# Nanobody mutations against bacterial ribosomal protein bL27

The target is the bacterial large ribosomal subunit protein bL27.

Target sequence: MATKKGGGTSGNGRKSNPKYLGNKKSDGERVKPGNIIVRQKGSKILSGEGTGMGKDFTIYAVEEGFVSFKSNVYNGKKSVLIKKRDL

Starting nanobody, numbered sequentially like the target: DVQLQESGGGLVQAGGSLRLSCAASGSIDSLNIVGWWRQAPGKEREFVARIDANGSTYLADSVKGRFTISIDSAENTLALQMNRLKPEDTAVYYCFAIDGPLYWGQGTQVTVSS

Computed backbone of the complex, before any changes:
């Protein structure tokens, strides 16, 4: 079990990258499946249609389309989803 | 690399049910995001359902209340239970996984006849 451990380098492997958290894609921005939309420490922003959430709470695009952040909250949180282009 | 293989497609009468399965080359419980797309002839690929890493599920509005997505840990498969099928559910259904890269299978045809 020496994959990442074998490096012995300090300063990584703990959540030492909080400065890279946040929205990586803006509202209205085009994305493809697999693109990262949000990096976050918890589920502050929820996954909606067209997106999904990974183990580290990163939100990925699951469909091609345009990012949409919804301010309406069912659970007291914002959601992000992918809209298809109409027209 | 993750390899995905769909099965369980076929022809079914409207109102009927069908269960799709997706086998993964590794442990499916270890994957980040798993789910299903579908693509009908002449249409763009459409999200159907997914399970996020924390076990939360999301379904497209067009299938809510009719489809259920689950992981069968004993069989090491992702399943899509499709009930009350309609002709507009006719499509090729693709299993997908996001585990760093995005992976998907070859698809399985579902045809719903009246």
């Amino acid at each position: 079990m020496a994959t990442k451990k074998g490096g012995g380098t300090s300063g990584n492997g703990r959540k030492s990258n909080p400065k890279y958290l946040g929205n990586k894609k803006s509202d209205g921005e085009r994305v493809k499946p697999g693109n990262i939309i949000v990096r976050q420490k918890g589920s502050k922003i929820l996954s909606g249609e067209g997106t999904g959430m990974g183990k580290d709470f990163t939100i990925y695009a699951v469909e091609e389309g345009f990012v949409s952040f919804k301010s309406n909250v069912y659970n007291g949180k914002k959601s992000v989803l992918i809209k298809k282009r109409d027209l | 690399d993750v390899q995905l293989q769909e099965s369980g497609g076929g022809l079914v009468q409207a109102g009927g049910s069908l269960r799709l399965s997706c086998a993964a080359s590794g442990s499916i419980d270890s994957l980040n995001i798993v789910g299903w797309w579908r693509q009908a002839p002449g249409k763009e690929r459409e999200f159907v359902a997914r399970i996020d890493a924390n076990g939360s599920t999301y379904l497209a509005d067009s299938v809510k209340g009719r489809f259920t997505i689950s992981i069968d840990s004993a069989e090491n498969t992702l399943a899509l239970q499709m009930n009350r099928l309609k002709p507009e559910d006719t499509a090729v259904y693709y299993c997908f996984a996001i585990d760093g890269p995005l992976y998907w299978g070859q698809g399985t045809q579902v045809t719903v006849s009246s």

None of these binders has been made or tested, so all structures and binding effects are computed predictions.

## Step 1: A53G and I98L

The binder's Ala53 in CDR2 rests against target Gly54 and Lys55, while its Ile98 in CDR3 touches target Tyr60 and Val62. Predicted affinity improves over the starting design, making this variant the current lead.

The binder repositions: Gly53 forms a backbone-to-backbone hydrogen bond with target Met53, and Leu98 meets target Gly34 and Tyr60. Binder Asn32 gains hydrogen bonds to target Asp56, though binder Trp37 loses one to target Val62. Removing a methyl group may let CDR2 approach more closely, but the two mutations are not separated here.

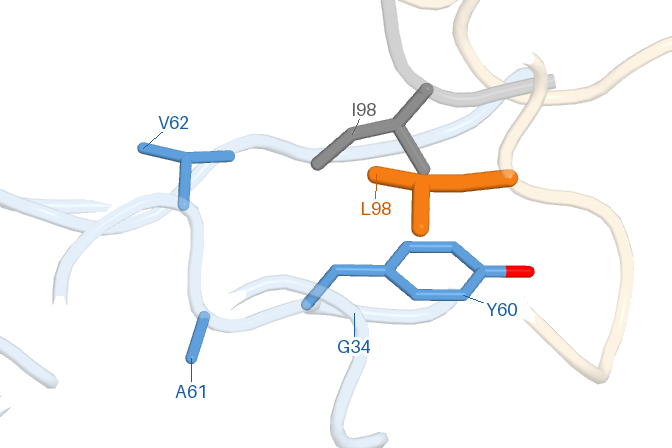
I98L beside target Gly34, Tyr60 and Val62, with the old side chain gray, the new one orange and the target blue. Dashes in these pictures mark polar contacts in a single prediction; the text follows the consensus of the predictions, so the two can differ.

## Step 2: I33T and G53Y

Binder Ile33 in CDR1 lies against target Gly52, Met53, Gly54 and Tyr60, and binder Gly53 bonds to that methionine's backbone. The pair leaves the predicted hold much looser than the current lead's.

No reliable binding geometry emerges. Threonine offers less nonpolar surface and tyrosine may crowd the target strand, so either could be responsible.

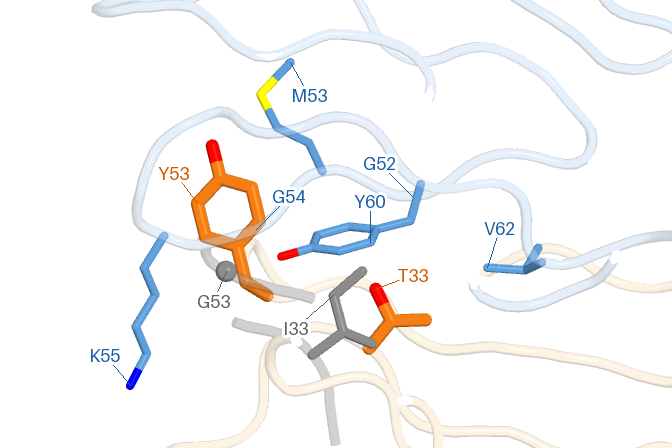
I33T and G53Y near target Gly52, Met53, Gly54 and Tyr60.

## Step 3: G53A and L98N

Binder Gly53 pairs with target Met53, and binder Leu98 touches target Gly34 and Tyr60. Put simply, the mutated binder is expected to stick far less tightly.

Again, the complex cannot be modelled with confidence. The restored methyl group and a polar amide at a nonpolar contact are both plausible costs.

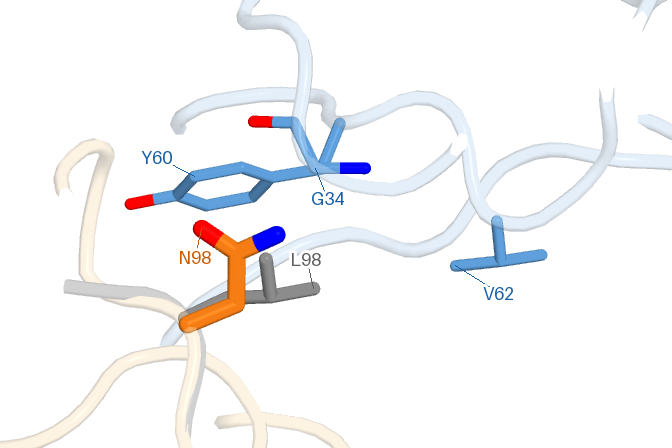
L98N overlaid on the current lead's pose, with target Gly34, Tyr60 and Val62.

## Step 4: F96A

Binder Phe96, at the base of CDR3, makes no consistent contact with the target. Trimming it to alanine strongly favors predicted binding, and this becomes the current lead.

Ala96 makes no consistent contact either, but the binder's framework Trp37 now presses against target Val62 and regains its hydrogen bond to that backbone. Removing the ring may let the framework settle closer, even though binder Glu44 ends up near the like-charged target Glu64.

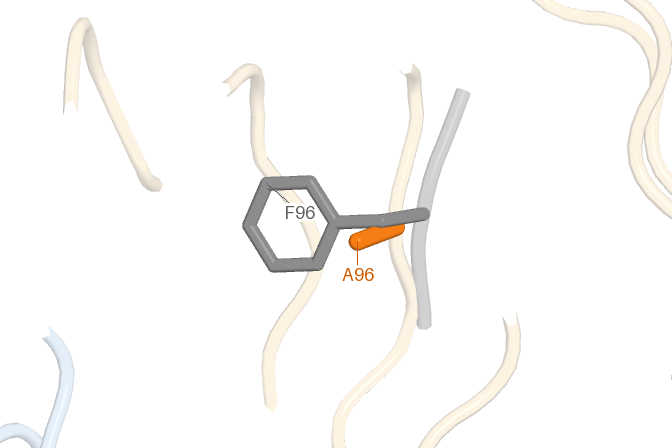
F96A, with no target residue close enough to be drawn.

## Step 5: I33L and G100W

Binder Ile33 covers target Gly52 through Gly54 plus Tyr60, and binder Gly100 in CDR3 hydrogen bonds to that tyrosine through its backbone. With both mutations, binding is likely to be much poorer.

Trp100 reaches target Ile36, Thr58 and Tyr60, but Leu33 keeps only Tyr60. Binder Asn32 loses its hydrogen bonds to target Asp56 and Tyr60. The new aromatic contacts apparently cannot make up for the disturbance to CDR1.

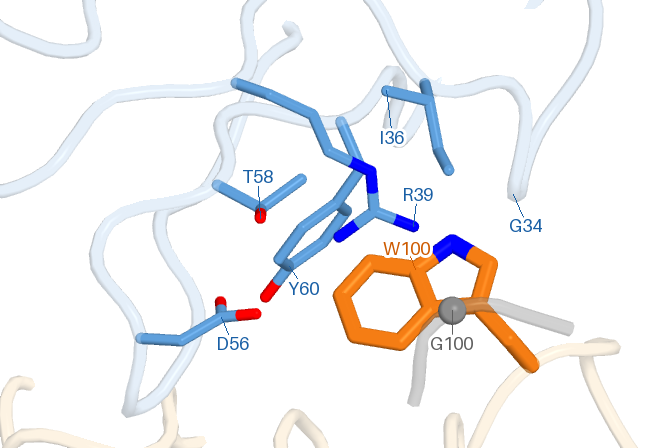
G100W among target Ile36, Thr58 and Tyr60.

## Step 6: L31F and G100E

Binder Leu31 in CDR1 only grazes target Lys55, while binder Gly100 has its backbone bond to target Tyr60. Computed affinity improves, so the current lead takes on both mutations.

Glu100 forms a salt bridge with target Arg39, and binder Trp104 picks up target Pro33. Phe31 remains peripheral. The charge pair is the likeliest explanation, although neither mutation is tried alone.

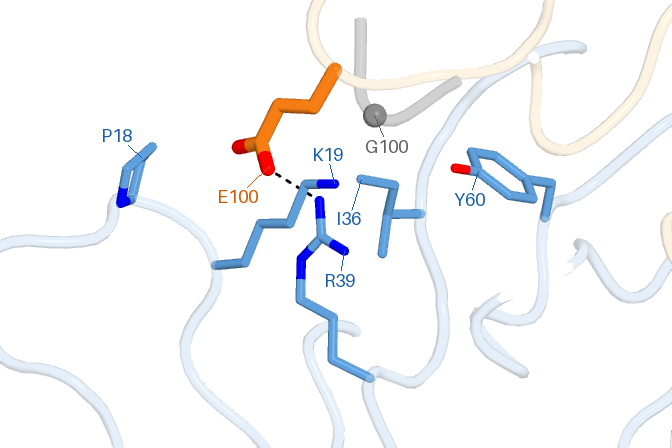
G100E near target Lys19, Ile36, Arg39 and Tyr60.

## Step 7: I33Y and R50Y

Binder Ile33 sits on target Gly52 through Gly54 and Tyr60. Binder Arg50 in CDR2 hydrogen bonds to the backbone of target Thr51 and leans on target Val62. The two tyrosines leave the modelled grip far looser.

Tyr50 keeps both of the arginine's contacts. Tyr33 bonds to the backbones of target Gly34 and Ala61 but leaves the Gly52 stretch, and binder Asn32 loses its bonds to target Asp56. The larger ring may displace CDR1.

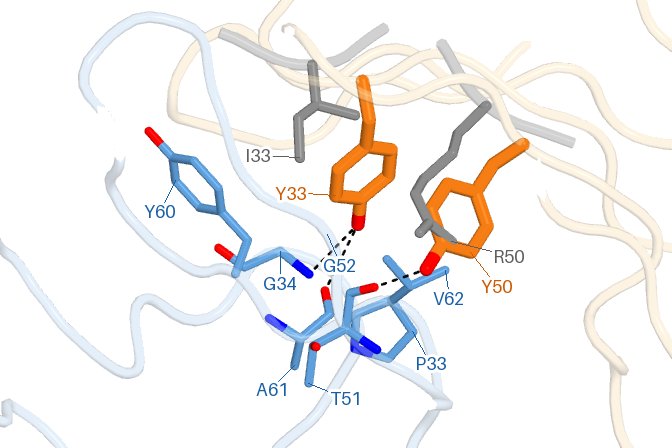
I33Y and R50Y with target Gly34, Thr51, Tyr60, Ala61 and Val62.

## Step 8: L98Y

Binder Leu98 nestles against target Gly34 and Tyr60. Simply put, tyrosine here is predicted to make the binder stick much less tightly.

Tyr98 keeps both neighbors and adds target Val62, while binder Trp104 loses target Pro33. The ring may be too bulky, though these contacts hardly explain so large a drop.

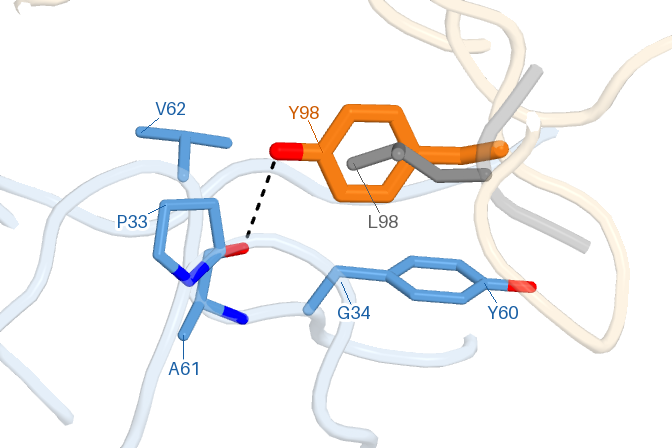
L98Y beside target Pro33, Gly34, Tyr60 and Val62.

## Step 9: R50H

Binder Arg50 reaches both the backbone of target Thr51 and the side of target Val62. Histidine in its place disfavors predicted binding.

His50 still touches target Val62, but the hydrogen bond is gone, probably because the shorter side chain cannot reach.

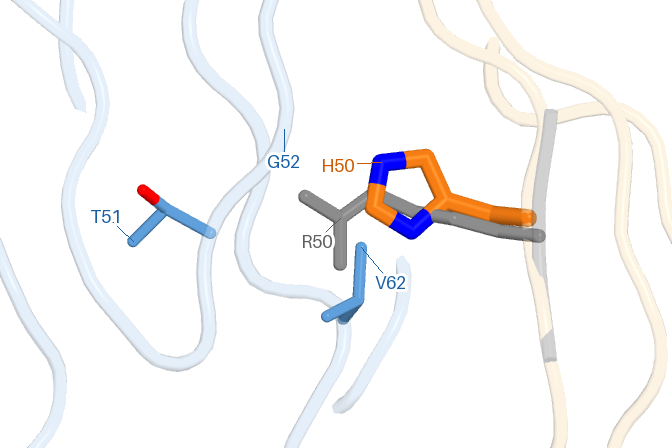
R50H near target Thr51, Gly52 and Val62.

## Step 10: D29S and G53S

Binder Asp29 in CDR1 and Gly53 use their backbones to bond to target Lys55 and Met53, respectively. If both become serine, binding is likely to be far poorer.

Both bonds disappear: Ser29 merely brushes target Lys55, and Ser53 rests against it. Binder Asn32 also lets go of target Asp56. Even a small side chain at binder position 53 may hold the loops away.

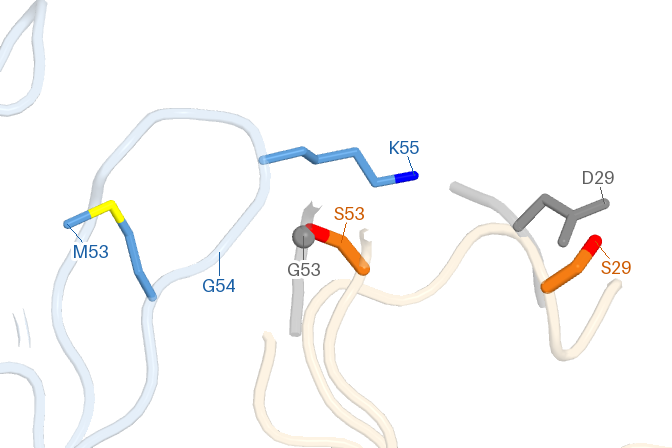
G53S and D29S with target Met53, Gly54 and Lys55.

## Step 11: G53A

This step changes only binder Gly53, the backbone partner of target Met53. Predicted affinity declines sharply from the current lead.

Ala53 lies against target Gly54 and Lys55, as it does in the starting design. The backbone pairing is lost, along with the bonds from binder Asn32 to target Asp56. One methyl group seems enough to block the close approach, which suggests that glycine matters in step 1 too.

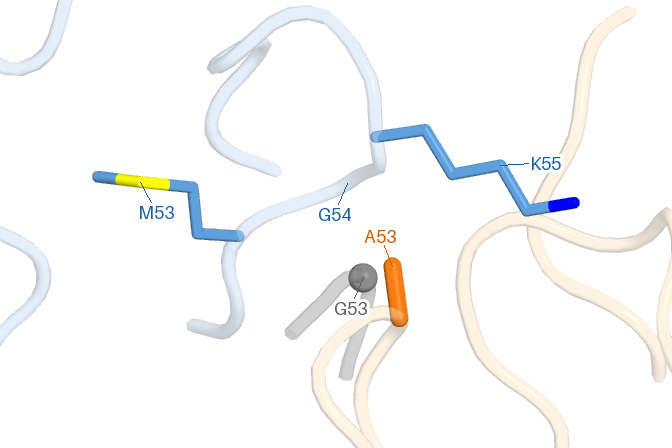
G53A next to target Met53, Gly54 and Lys55.

## Step 12: I33Y and R50N

Binder Ile33 contacts target Gly52 through Gly54 and Tyr60, while binder Arg50 spans target Thr51 and Val62. These mutations leave the expected hold much looser.

The model finds no dependable placement. Tyrosine may crowd CDR1, and asparagine is probably too short to replace arginine.

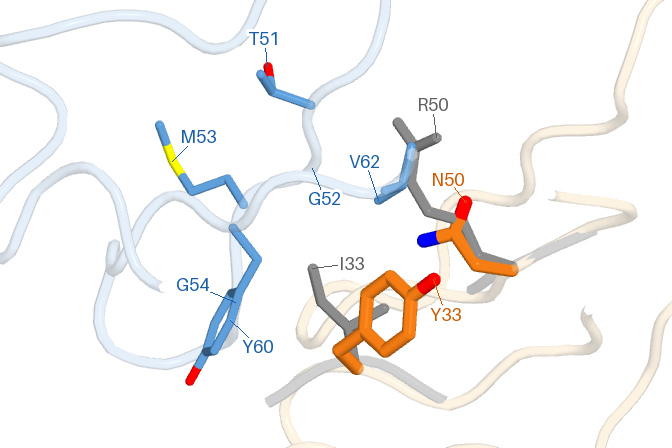
I33Y and R50N overlaid on the current lead's pose, with target Thr51, Gly52, Tyr60 and Val62.

## Step 13: R50K and G53P

Binder Arg50 and Gly53 hydrogen bond to the backbones of target Thr51 and Met53. In short, this variant is predicted to stick far less tightly.

Lys50 keeps only target Val62, and Pro53 sits against target Gly54 and Lys55. Both hydrogen bonds vanish, as do those from binder Asn32 to target Asp56. Proline has no backbone NH to donate and lysine lacks arginine's broad donor group, so both may contribute.

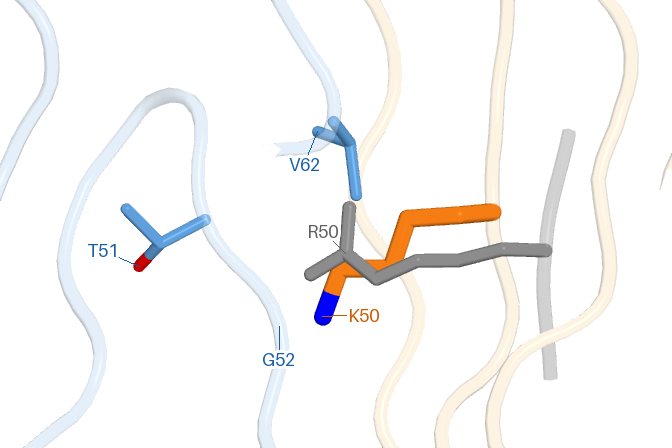
R50K near target Thr51, Gly52 and Val62.

## Step 14: D29L

Binder Asp29 holds target Lys55 through a backbone hydrogen bond. Leucine here has an essentially neutral influence on predicted binding, and the current lead keeps its aspartate.

Leu29 makes the same bond, which suggests that the negative charge contributes little.

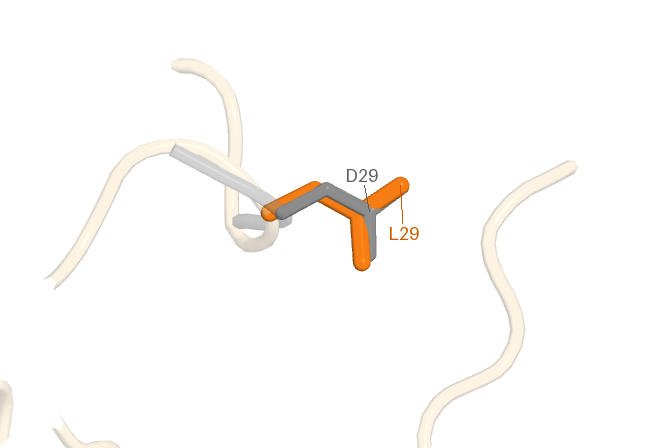
D29L, with no target residue near enough to be drawn.

## Step 15: R50K and L98Y

Binder Arg50 engages target Thr51 and Val62, and binder Leu98 touches target Gly34 and Tyr60. If both mutations are made, binding is likely to be much poorer.

No trustworthy arrangement results. L98Y is already costly alone, so lysine's share is unclear.

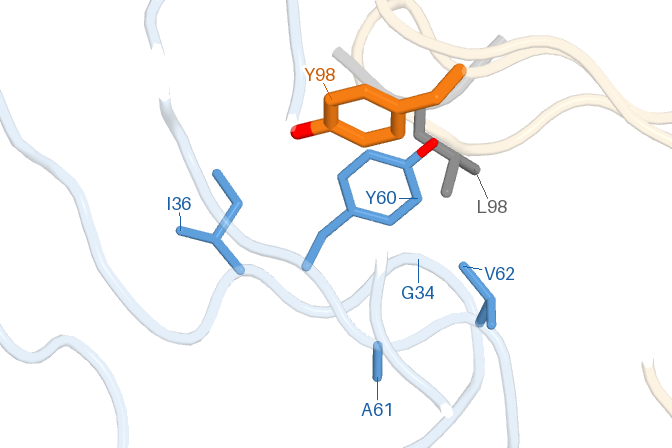
L98Y among target Gly34, Ile36, Tyr60 and Val62.

## Step 16: S30G and I33P

Binder Ser30 in CDR1 skims target Lys55, and binder Ile33 lies across target Gly52 through Gly54 and Tyr60. Computed affinity declines from the current lead.

Gly30 makes no lasting contact, while Pro33 keeps all of the isoleucine's partners. Binder Phe31 gains a backbone bond to target Lys55, but binder Asp29 and Asn32 lose theirs. Both mutations alter backbone flexibility, so they may reshape CDR1.

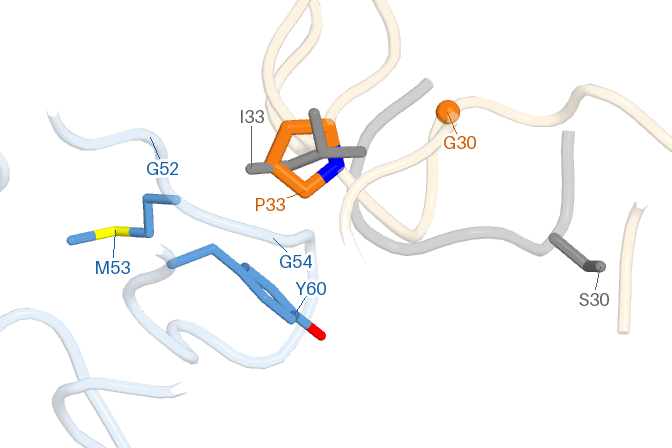
I33P and S30G with target Gly52, Met53, Gly54 and Tyr60.

## What this target wants from a binder

The best design comes from step 6 and carries L31F, A53G, F96A, I98L and G100E. It is predicted to bind far better than the starting nanobody, with a confidently modelled interface.

Final sequence: DVQLQESGGGLVQAGGSLRLSCAASGSIDSFNIVGWWRQAPGKEREFVARIDGNGSTYLADSVKGRFTISIDSAENTLALQMNRLKPEDTAVYYCAALDEPLYWGQGTQVTVSS

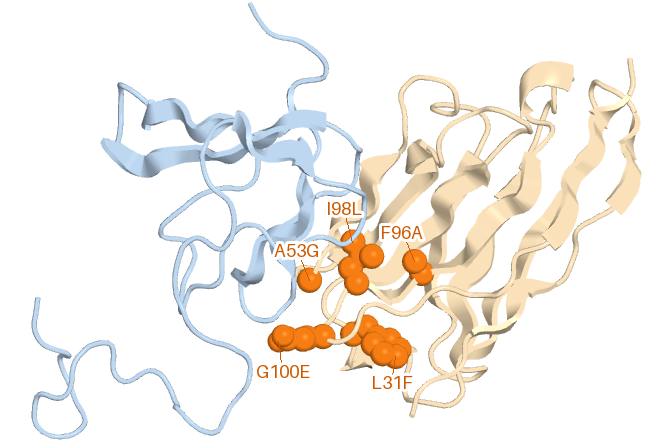
The final complex, with the target pale blue, the binder pale orange and the mutated side chains as orange spheres.

The predictions favor a close fit along target Thr51 through Asp56. On the binder, that means glycine at 53 for backbone pairing, a long hydrogen bond donor such as arginine at 50, and Asn32 placed to reach target Asp56. Isoleucine at 33 and leucine at 98 provide moderately sized nonpolar contacts with target Tyr60.

They also favor a small residue at binder position 96, apparently helping framework Trp37 sit against target Val62, and probably an acidic residue at 100, facing target Arg39. Binder position 29 accepts either aspartate or leucine.

The predictions argue against a side chain at binder position 53, tyrosine at 98 and histidine at 50. Every variant that replaces binder Ile33 also fares worse, though always with a second mutation. Extra contacts elsewhere do not appear to compensate when the hydrogen bonds to target Met53 or Asp56 are lost.